User: How does an antibody grip a site that mixes greasy helical surface with charged and polar side chains? The target is an XRE-family helix-turn-helix transcriptional regulator from Rhodocyclus.

Target: MSSVHDRFPRLVRQLRKARGWSQEQLAEQADLNRSYVGEIERGTAAPSLQTAEKLAQALDLQLSALLAQCERSAQGAAAAHARRGVFDGYSLLSRAESKE

Starting Fv: VH: EVQLVESGGGLVQPGGSLRLSCAASGFTSSFEGFHWVRQAPGKGLEWVAAIFTITGRTYYADSVKGRFTISADTSKNTAYLQMNSLRAEDTAVYYCSRSAFGVPFPVWGQGTLVTVSS VL: DIQMTQSPSSLSASVGDRVTITCRASQDISDFLAWYQQKPGKAPKLLIYSASSLQSGVPSRFSGSRSGTDFTLTISSLQPEDFATYYCQQNLAYPWTFGQGTKVEIK

Predicted structure:
Amino acid sequence: MSSVHDRFPRLVRQLRKARGWSQEQLAEQADLNRSYVGEIERGTAAPSLQTAEKLAQALDLQLSALLAQCERSAQGAAAAHARRGVFDGYSLLSRAESKE
Amino acid sequence: EVQLVESGGGLVQPGGSLRLSCAASGFTSSFEGFHWVRQAPGKGLEWVAAIFTITGRTYYADSVKGRFTISADTSKNTAYLQMNSLRAEDTAVYYCSRSAFGVPFPVWGQGTLVTVSS
Amino acid sequence: DIQMTQSPSSLSASVGDRVTITCRASQDISDFLAWYQQKPGKAPKLLIYSASSLQSGVPSRFSGSRSGTDFTLTISSLQPEDFATYYCQQNLAYPWTFGQGTKVEIK
């Protein structure tokens, strides 16, 4: 199941590329080390909340908005899975199993 | 109530200047961006400029870079577009709007007409 | 810059028809696409954001979908008030860009 943890690196990379920025430019705007930005985008390092907020602000966003986009995509996938599960006779209504 | 009011349009000669204003009210704090979008008579929509209040960062369409400057006064919920070195092709209705992440332009003003003609 | 190519440029349809308008992005824009309706002499009105999310107050006969870089606006049953010009717009990369518009005329 996709999670915010999996989607955050990809979204950060996408928004950086959309601005025409190198990883060094994003790192400079976020006051982070360039190689660390690379690790975050590849998913080999998990950022702290403070680091995630620095990245969001560098991208002209509140962290809450960036995370909401990650959760919206995850909820869409879970909703599609729950609908298919109902057709297959399984229930996906448990909050713990659907992770939202 | 969410509102946007553009003002400052008018008739100006080529090479002249105008300053547009966009007074916004009723938007939640999630609306970080102010934008200008223009539409020449009988033509489609063209995004012109944006300013984001978190960073103060600005972005411009290539057609206006170096001639137009977007700014904002967040204490007044107002954005401005300083237009210099105006050309005939800048003739358009200028709309302002605000954006949130993933939600562009849910509300538009009525627009202000800029005519650049000798 | 990301080009947005709309088709058709115009169409005529009858009240009750199902109408589809397509928009293709020149590169991946994920779901960062919006649809607008504009009537003559009026400002545009947001219909759809994030490719498929219906804006508050927009009738449910409007829907949006995505397949890769191809996006579709559908009006399931055209009403007389739906004749207008429709624009798609990407909001991922600066400059933000619009499609050239699709004029929907009622026969």

Model: It must cover the hydrocarbon while finding partners for the polar groups it buries. All structures and outcomes here come from computation, not experiment. Binder residues carry VH or VL, numbered sequentially along each chain; the rest are the target's. Each trial is compared with the template, the best design so far.

User: Which way would VH p.Phe52Gly/p.Gly102Asn move binding?

Model: Upward, in the prediction, so both substitutions enter the template. VH Phe52 lies against Asp60; glycine scarcely reaches it, and VH Ile54 and Thr55 gain backbone hydrogen bonds to that aspartate. VH Asn102 adds a hydrogen bond to Gln69. Either substitution could be responsible.

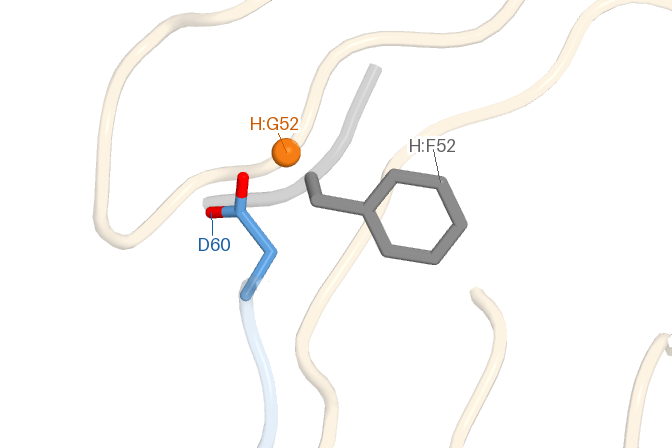
VH p.Phe52Gly beside Asp60, with the old side chain gray, the new orange and the target blue. These views use one predicted model apiece and draw its polar contacts as dashes; the text counts only contacts that most of the models share.

User: Is VH p.Gly52Arg predicted to bind less well than the template?

Model: Yes, weaker binding is predicted. Arginine rests on Asp60 without forming a salt bridge, and the VH Ile54 backbone bond disappears. Bulk here probably keeps CDR-H2 from settling against the aspartate.

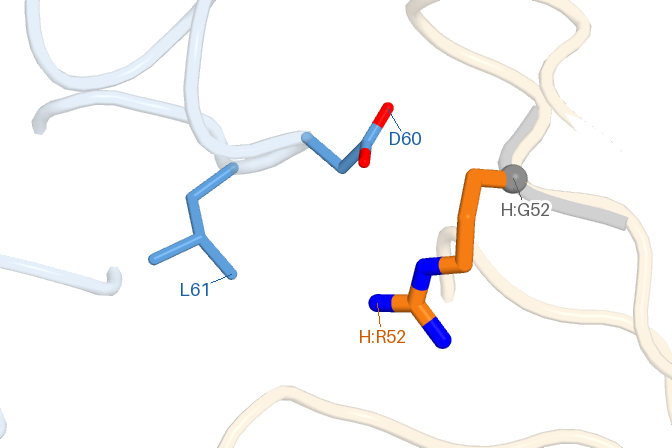
VH p.Gly52Arg near Asp60 and Leu61, with the old binder laid onto the new pose.

User: Does VH p.Phe101Leu cost us anything?

Model: No, it gains predicted binding and is kept. This CDR-H3 leucine retains Leu15, Leu61, Ala65 and Leu66 while giving up Leu11 and Gln69. Elsewhere, VL Asp31 gains a salt bridge with Arg72. The smaller side chain may seat more easily in this template.

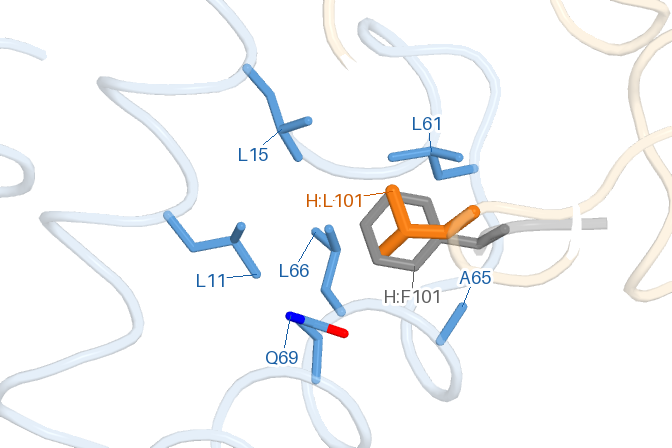
VH p.Phe101Leu among Leu11, Leu15, Leu61, Ala65, Leu66 and Gln69.

User: Where would VH p.Gly52Met/p.Leu101Phe take binding?

Model: Sharply downward, as modelled. Methionine presses on Asp60, the VH Ile54 backbone bond goes, and phenylalanine misses Leu15 and Leu66 in the shifted pose. This trial alone cannot divide the blame.

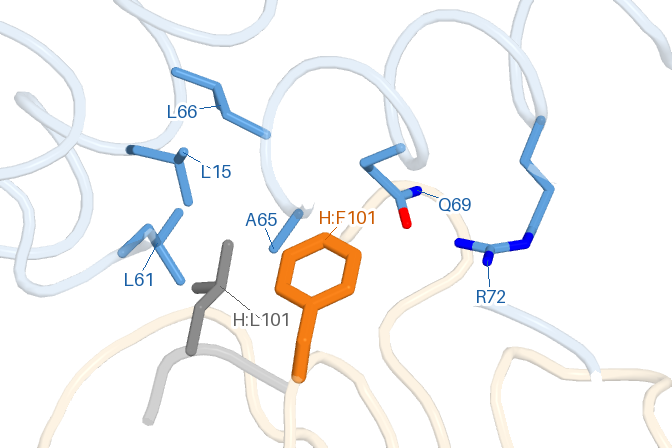
VH p.Leu101Phe with Leu15, Leu61, Ala65, Leu66, Gln69 and Arg72.

User: Is VH p.Ile54Leu expected to bind less well than the template?

Model: Yes, that is the prediction. Leucine keeps the backbone bond and still touches Asp60 and Leu61, but trades Gln57 for Gln62, while VH Thr55 leaves Ala58. Isoleucine's branching seems to fit this edge better.

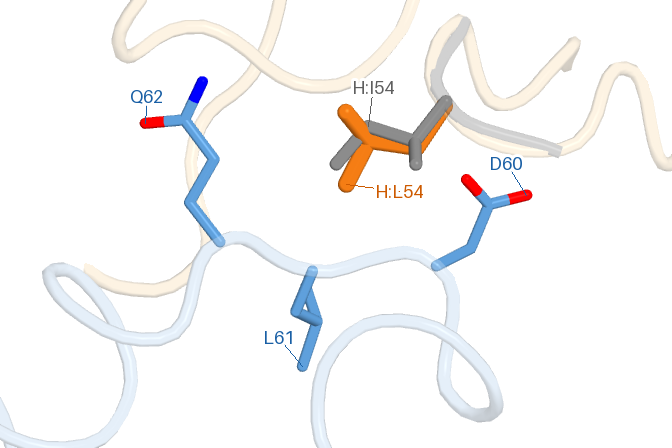
VH p.Ile54Leu near Asp60, Leu61 and Gln62, the old binder overlaid on the new pose.

User: Is there a price for VH p.Arg57Pro?

Model: Yes, predicted binding is lost. Arginine lies against Trp21 and Gln29 and hydrogen-bonds to the latter; proline reaches only Asp60. It is probably too short, and its ring may also constrain the backbone.

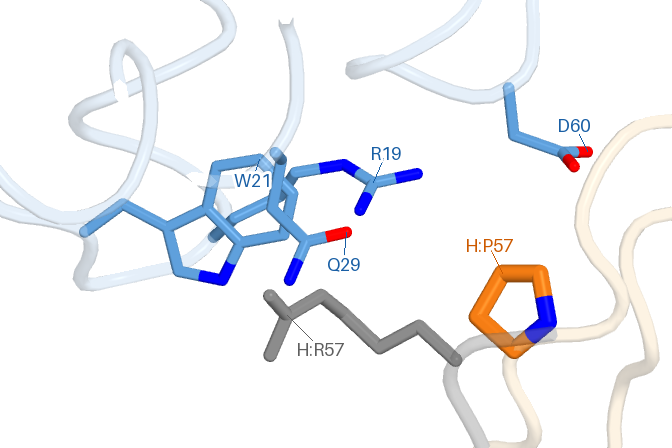
VH p.Arg57Pro with Arg19, Trp21, Gln29 and Asp60.

User: In what direction would VH p.Leu101Val move binding?

Model: Far downward, by prediction. Valine keeps Leu15, Leu61 and Ala65 and picks up Gln69, but loses Leu66. VL Asp31 also loses its bonds to Gln69 and Arg72. One carbon shorter, valine apparently cannot fill the hydrophobic patch.

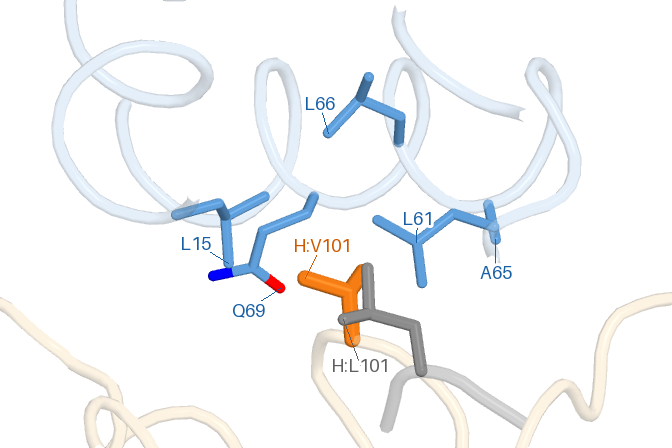
VH p.Leu101Val among Leu15, Leu61, Ala65, Leu66 and Gln69.

User: Is VH p.Gly52Met alone expected to weaken binding?

Model: Yes, much weaker binding is predicted, so methionine needs no second substitution to do harm. Like arginine, it leans on Asp60 where glycine leaves room, and the VH Ile54 backbone bond is lost. New Asp60 contacts from VH Arg57 and Tyr59 do not compensate.

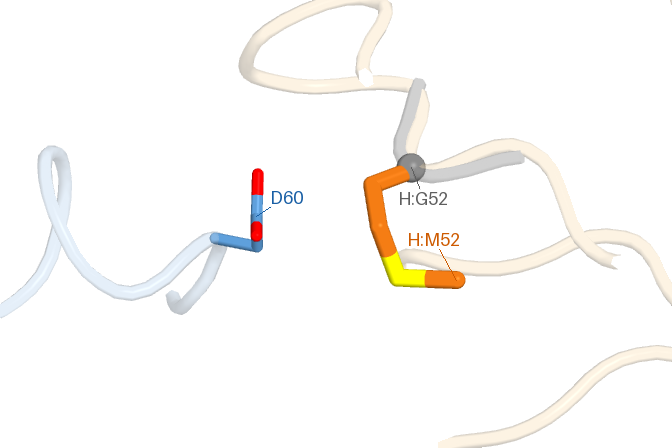
VH p.Gly52Met beside Asp60, with the old binder superposed on the new pose.

User: Does VH p.Ser30Gly cost anything?

Model: No cost; computed binding holds, and the template stays. Serine and glycine both merely graze Gln62, so this CDR-H1 hydroxyl seems to contribute little.

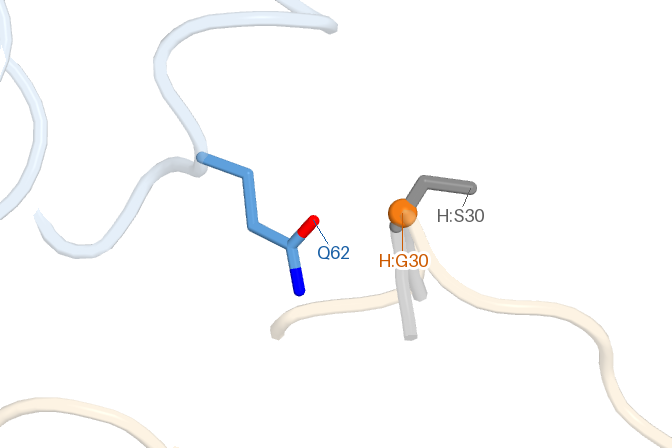
VH p.Ser30Gly near Gln62, the old binder laid onto the new pose.

User: How would VL p.Asp31Phe shift binding?

Model: Downward, in the model. The CDR-L1 aspartate hydrogen-bonds to Gln69 and pairs with Arg72, whereas phenylalanine only brushes Gln69 and Ser73. The ring seems to offer this polar rim little in exchange.

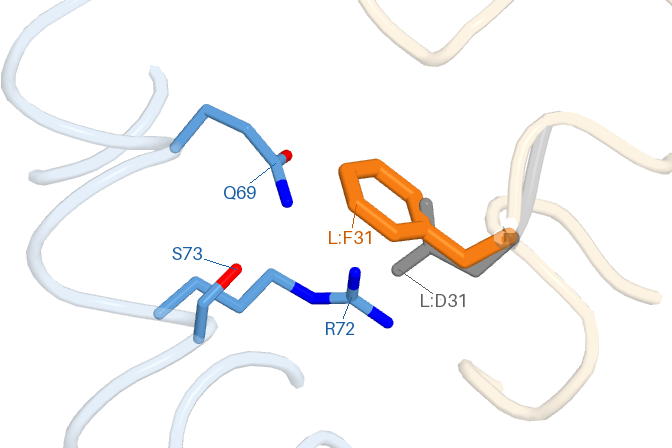
VL p.Asp31Phe near Gln69, Arg72 and Ser73, the old binder overlaid on the new pose.

User: Would VH p.Pro104Gly be predicted to bind less well?

Model: No; better binding is predicted, and it joins the template. Neither residue holds a steady target contact, so the effect is presumably indirect, perhaps through a more pliable CDR-H3. VH Asn102 now nestles against Gln69, and VL Phe32 against Leu15. VL Asp31 loses both its bonds, which suggests they are dispensable in this pose.

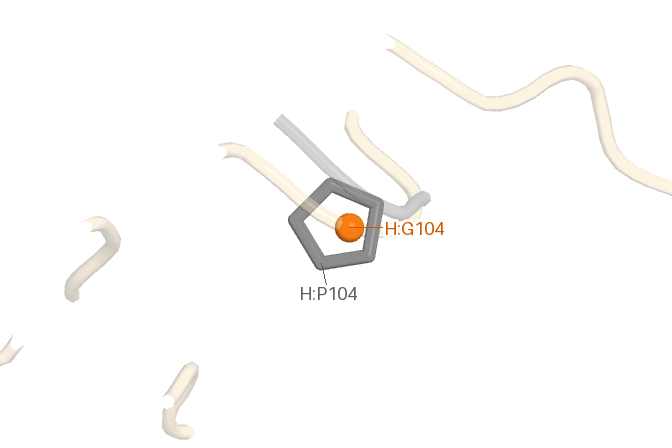
VH p.Pro104Gly, the old binder laid onto the new pose, with no target residue close enough to draw.

User: Do we give up anything with VH p.Glu32Asp?

Model: No, predicted binding is about level, so the template stands. Both acids rest against Leu61, and the extra carbon appears unnecessary.

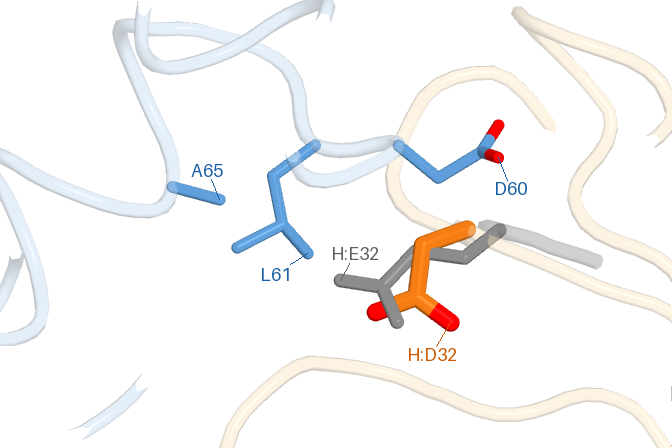
VH p.Glu32Asp with Asp60, Leu61 and Ala65.

User: Which way, if any, would VH p.Arg57Tyr/VL p.Ser56Asp move binding?

Model: Neither way; the prediction stays put, as does the template. Tyrosine gives up arginine's hydrogen bonds and its Asp60 salt bridge, but removes a positive charge near Arg19 and covers Trp21 and Gln29, which proline misses. Reach may matter more than charge, though VL position 56 changes too, with no steady contact before or after.

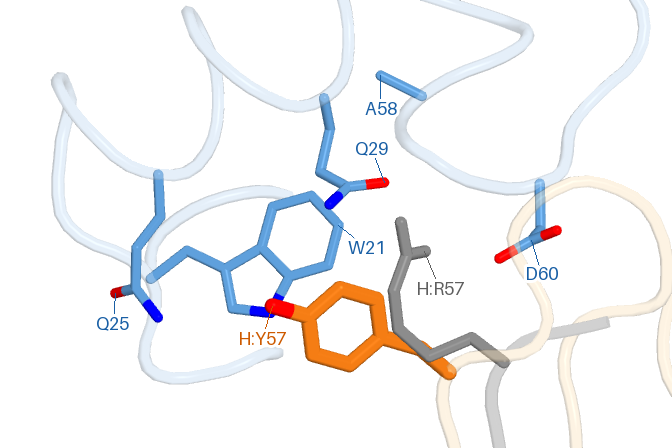
VH p.Arg57Tyr with Trp21, Gln25, Gln29, Ala58 and Asp60.

User: Is VH p.Ser30Tyr/p.Gly52Asn expected to bind less well?

Model: Yes, weaker binding is predicted. Tyrosine finds new contacts on the target's Ser64 and Leu92, and asparagine hydrogen-bonds to the Asp60 backbone, but VH Ile54 again loses its own backbone bond. The pattern points to VH position 52, without isolating it.

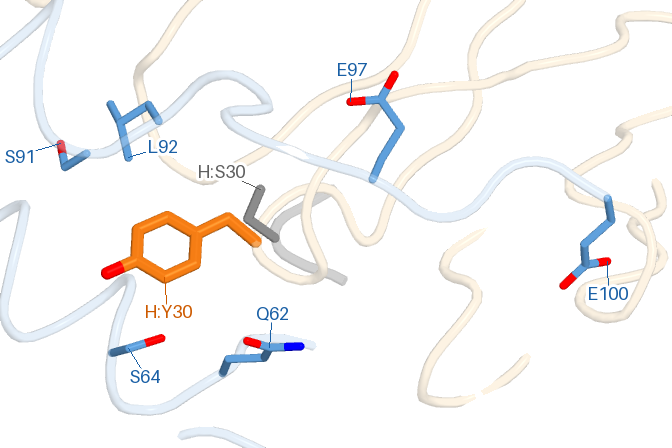
VH p.Ser30Tyr with target residues Gln62, Ser64, Ser91, Leu92, Glu97 and Glu100.

User: Does VH p.Glu32Asn/p.Thr53Arg carry a cost?

Model: None; modelled binding holds, and neither is adopted. Asparagine loosens the contact with Leu61. VH position 53, previously just skimming Asp60, gains a backbone hydrogen bond to it, while VH Arg57 loses its salt bridge. These changes may cancel.

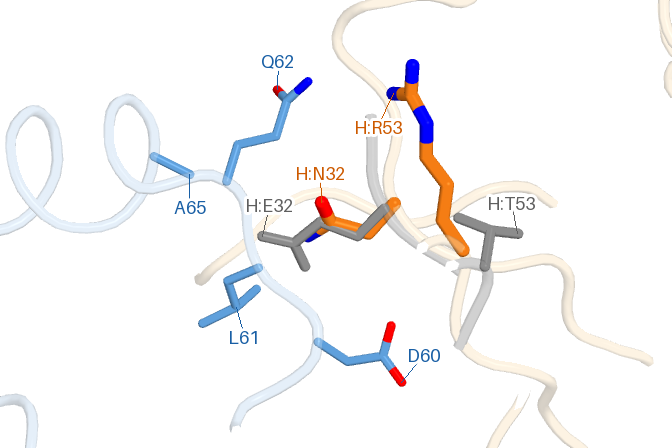
VH p.Glu32Asn/p.Thr53Arg with Asp60, Leu61, Gln62 and Ala65.

User: Where would VH p.Leu101Phe move binding now?

Model: Nowhere much, by prediction, so leucine stays. Phenylalanine covers the same Leu15, Leu61, Ala65, Leu66 and Gln69, though leucine's backbone bond to Arg72 goes. Leucine's earlier advantage seems to depend on context; the loop with VH Gly104 may accommodate the ring better.

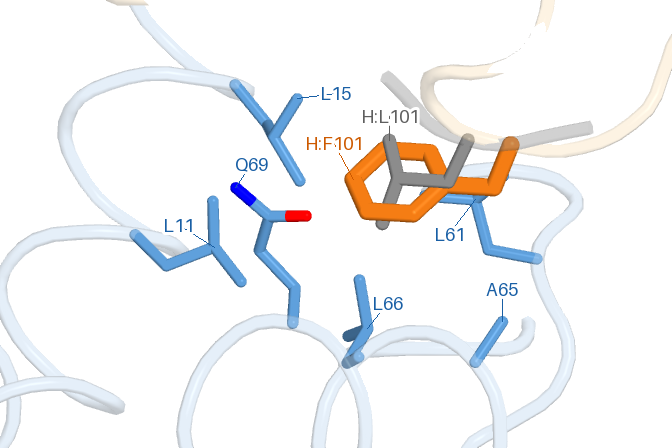
VH p.Leu101Phe among Leu11, Leu15, Leu61, Ala65, Leu66 and Gln69.

User: Which design comes out best?

Model: The one carrying VH p.Phe52Gly/p.Phe101Leu/p.Gly102Asn/p.Pro104Gly. It is predicted to bind far better than the start, with a confidently modelled interface.

Final Fv: VH: EVQLVESGGGLVQPGGSLRLSCAASGFTSSFEGFHWVRQAPGKGLEWVAAIGTITGRTYYADSVKGRFTISADTSKNTAYLQMNSLRAEDTAVYYCSRSALNVGFPVWGQGTLVTVSS VL: DIQMTQSPSSLSASVGDRVTITCRASQDISDFLAWYQQKPGKAPKLLIYSASSLQSGVPSRFSGSRSGTDFTLTISSLQPEDFATYYCQQNLAYPWTFGQGTKVEIK

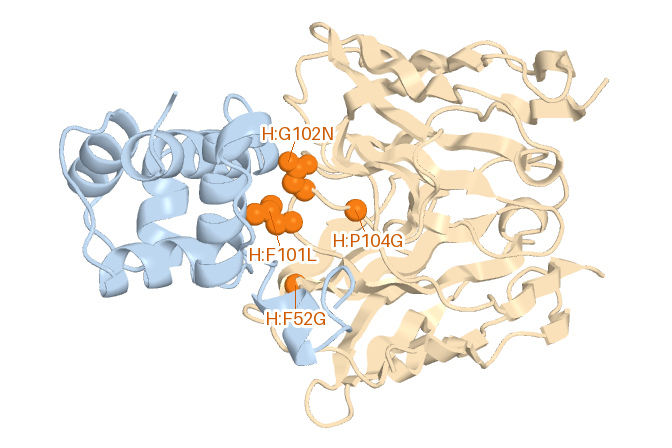
The final complex, target pale blue and binder pale orange, with side chains that differ from the start as orange spheres.

User: What does this target want from a binder?

Model: The predictions favor two anchors. One is a hydrophobic side chain at VH 101 long enough to span Leu15, Leu61, Ala65 and Leu66: leucine, or phenylalanine in the final loop. The other is CDR-H2 backbone bonding to Asp60, with glycine at VH 52 leaving room and isoleucine at VH 54.

Around these, they favor a long or aromatic residue at VH 57 reaching Trp21 and Gln29, and glycine at VH 104. In the best design, VH Asn102 bonds to Gln69, while VL Phe32, Leu92 and Ala93 together cover Gln14, Leu15 and Ala18. VH 30 and 32 tolerate modest changes. The predictions disfavor bulk at VH 52, leucine at VH 54, proline at VH 57, valine at VH 101 and phenylalanine at VL 31.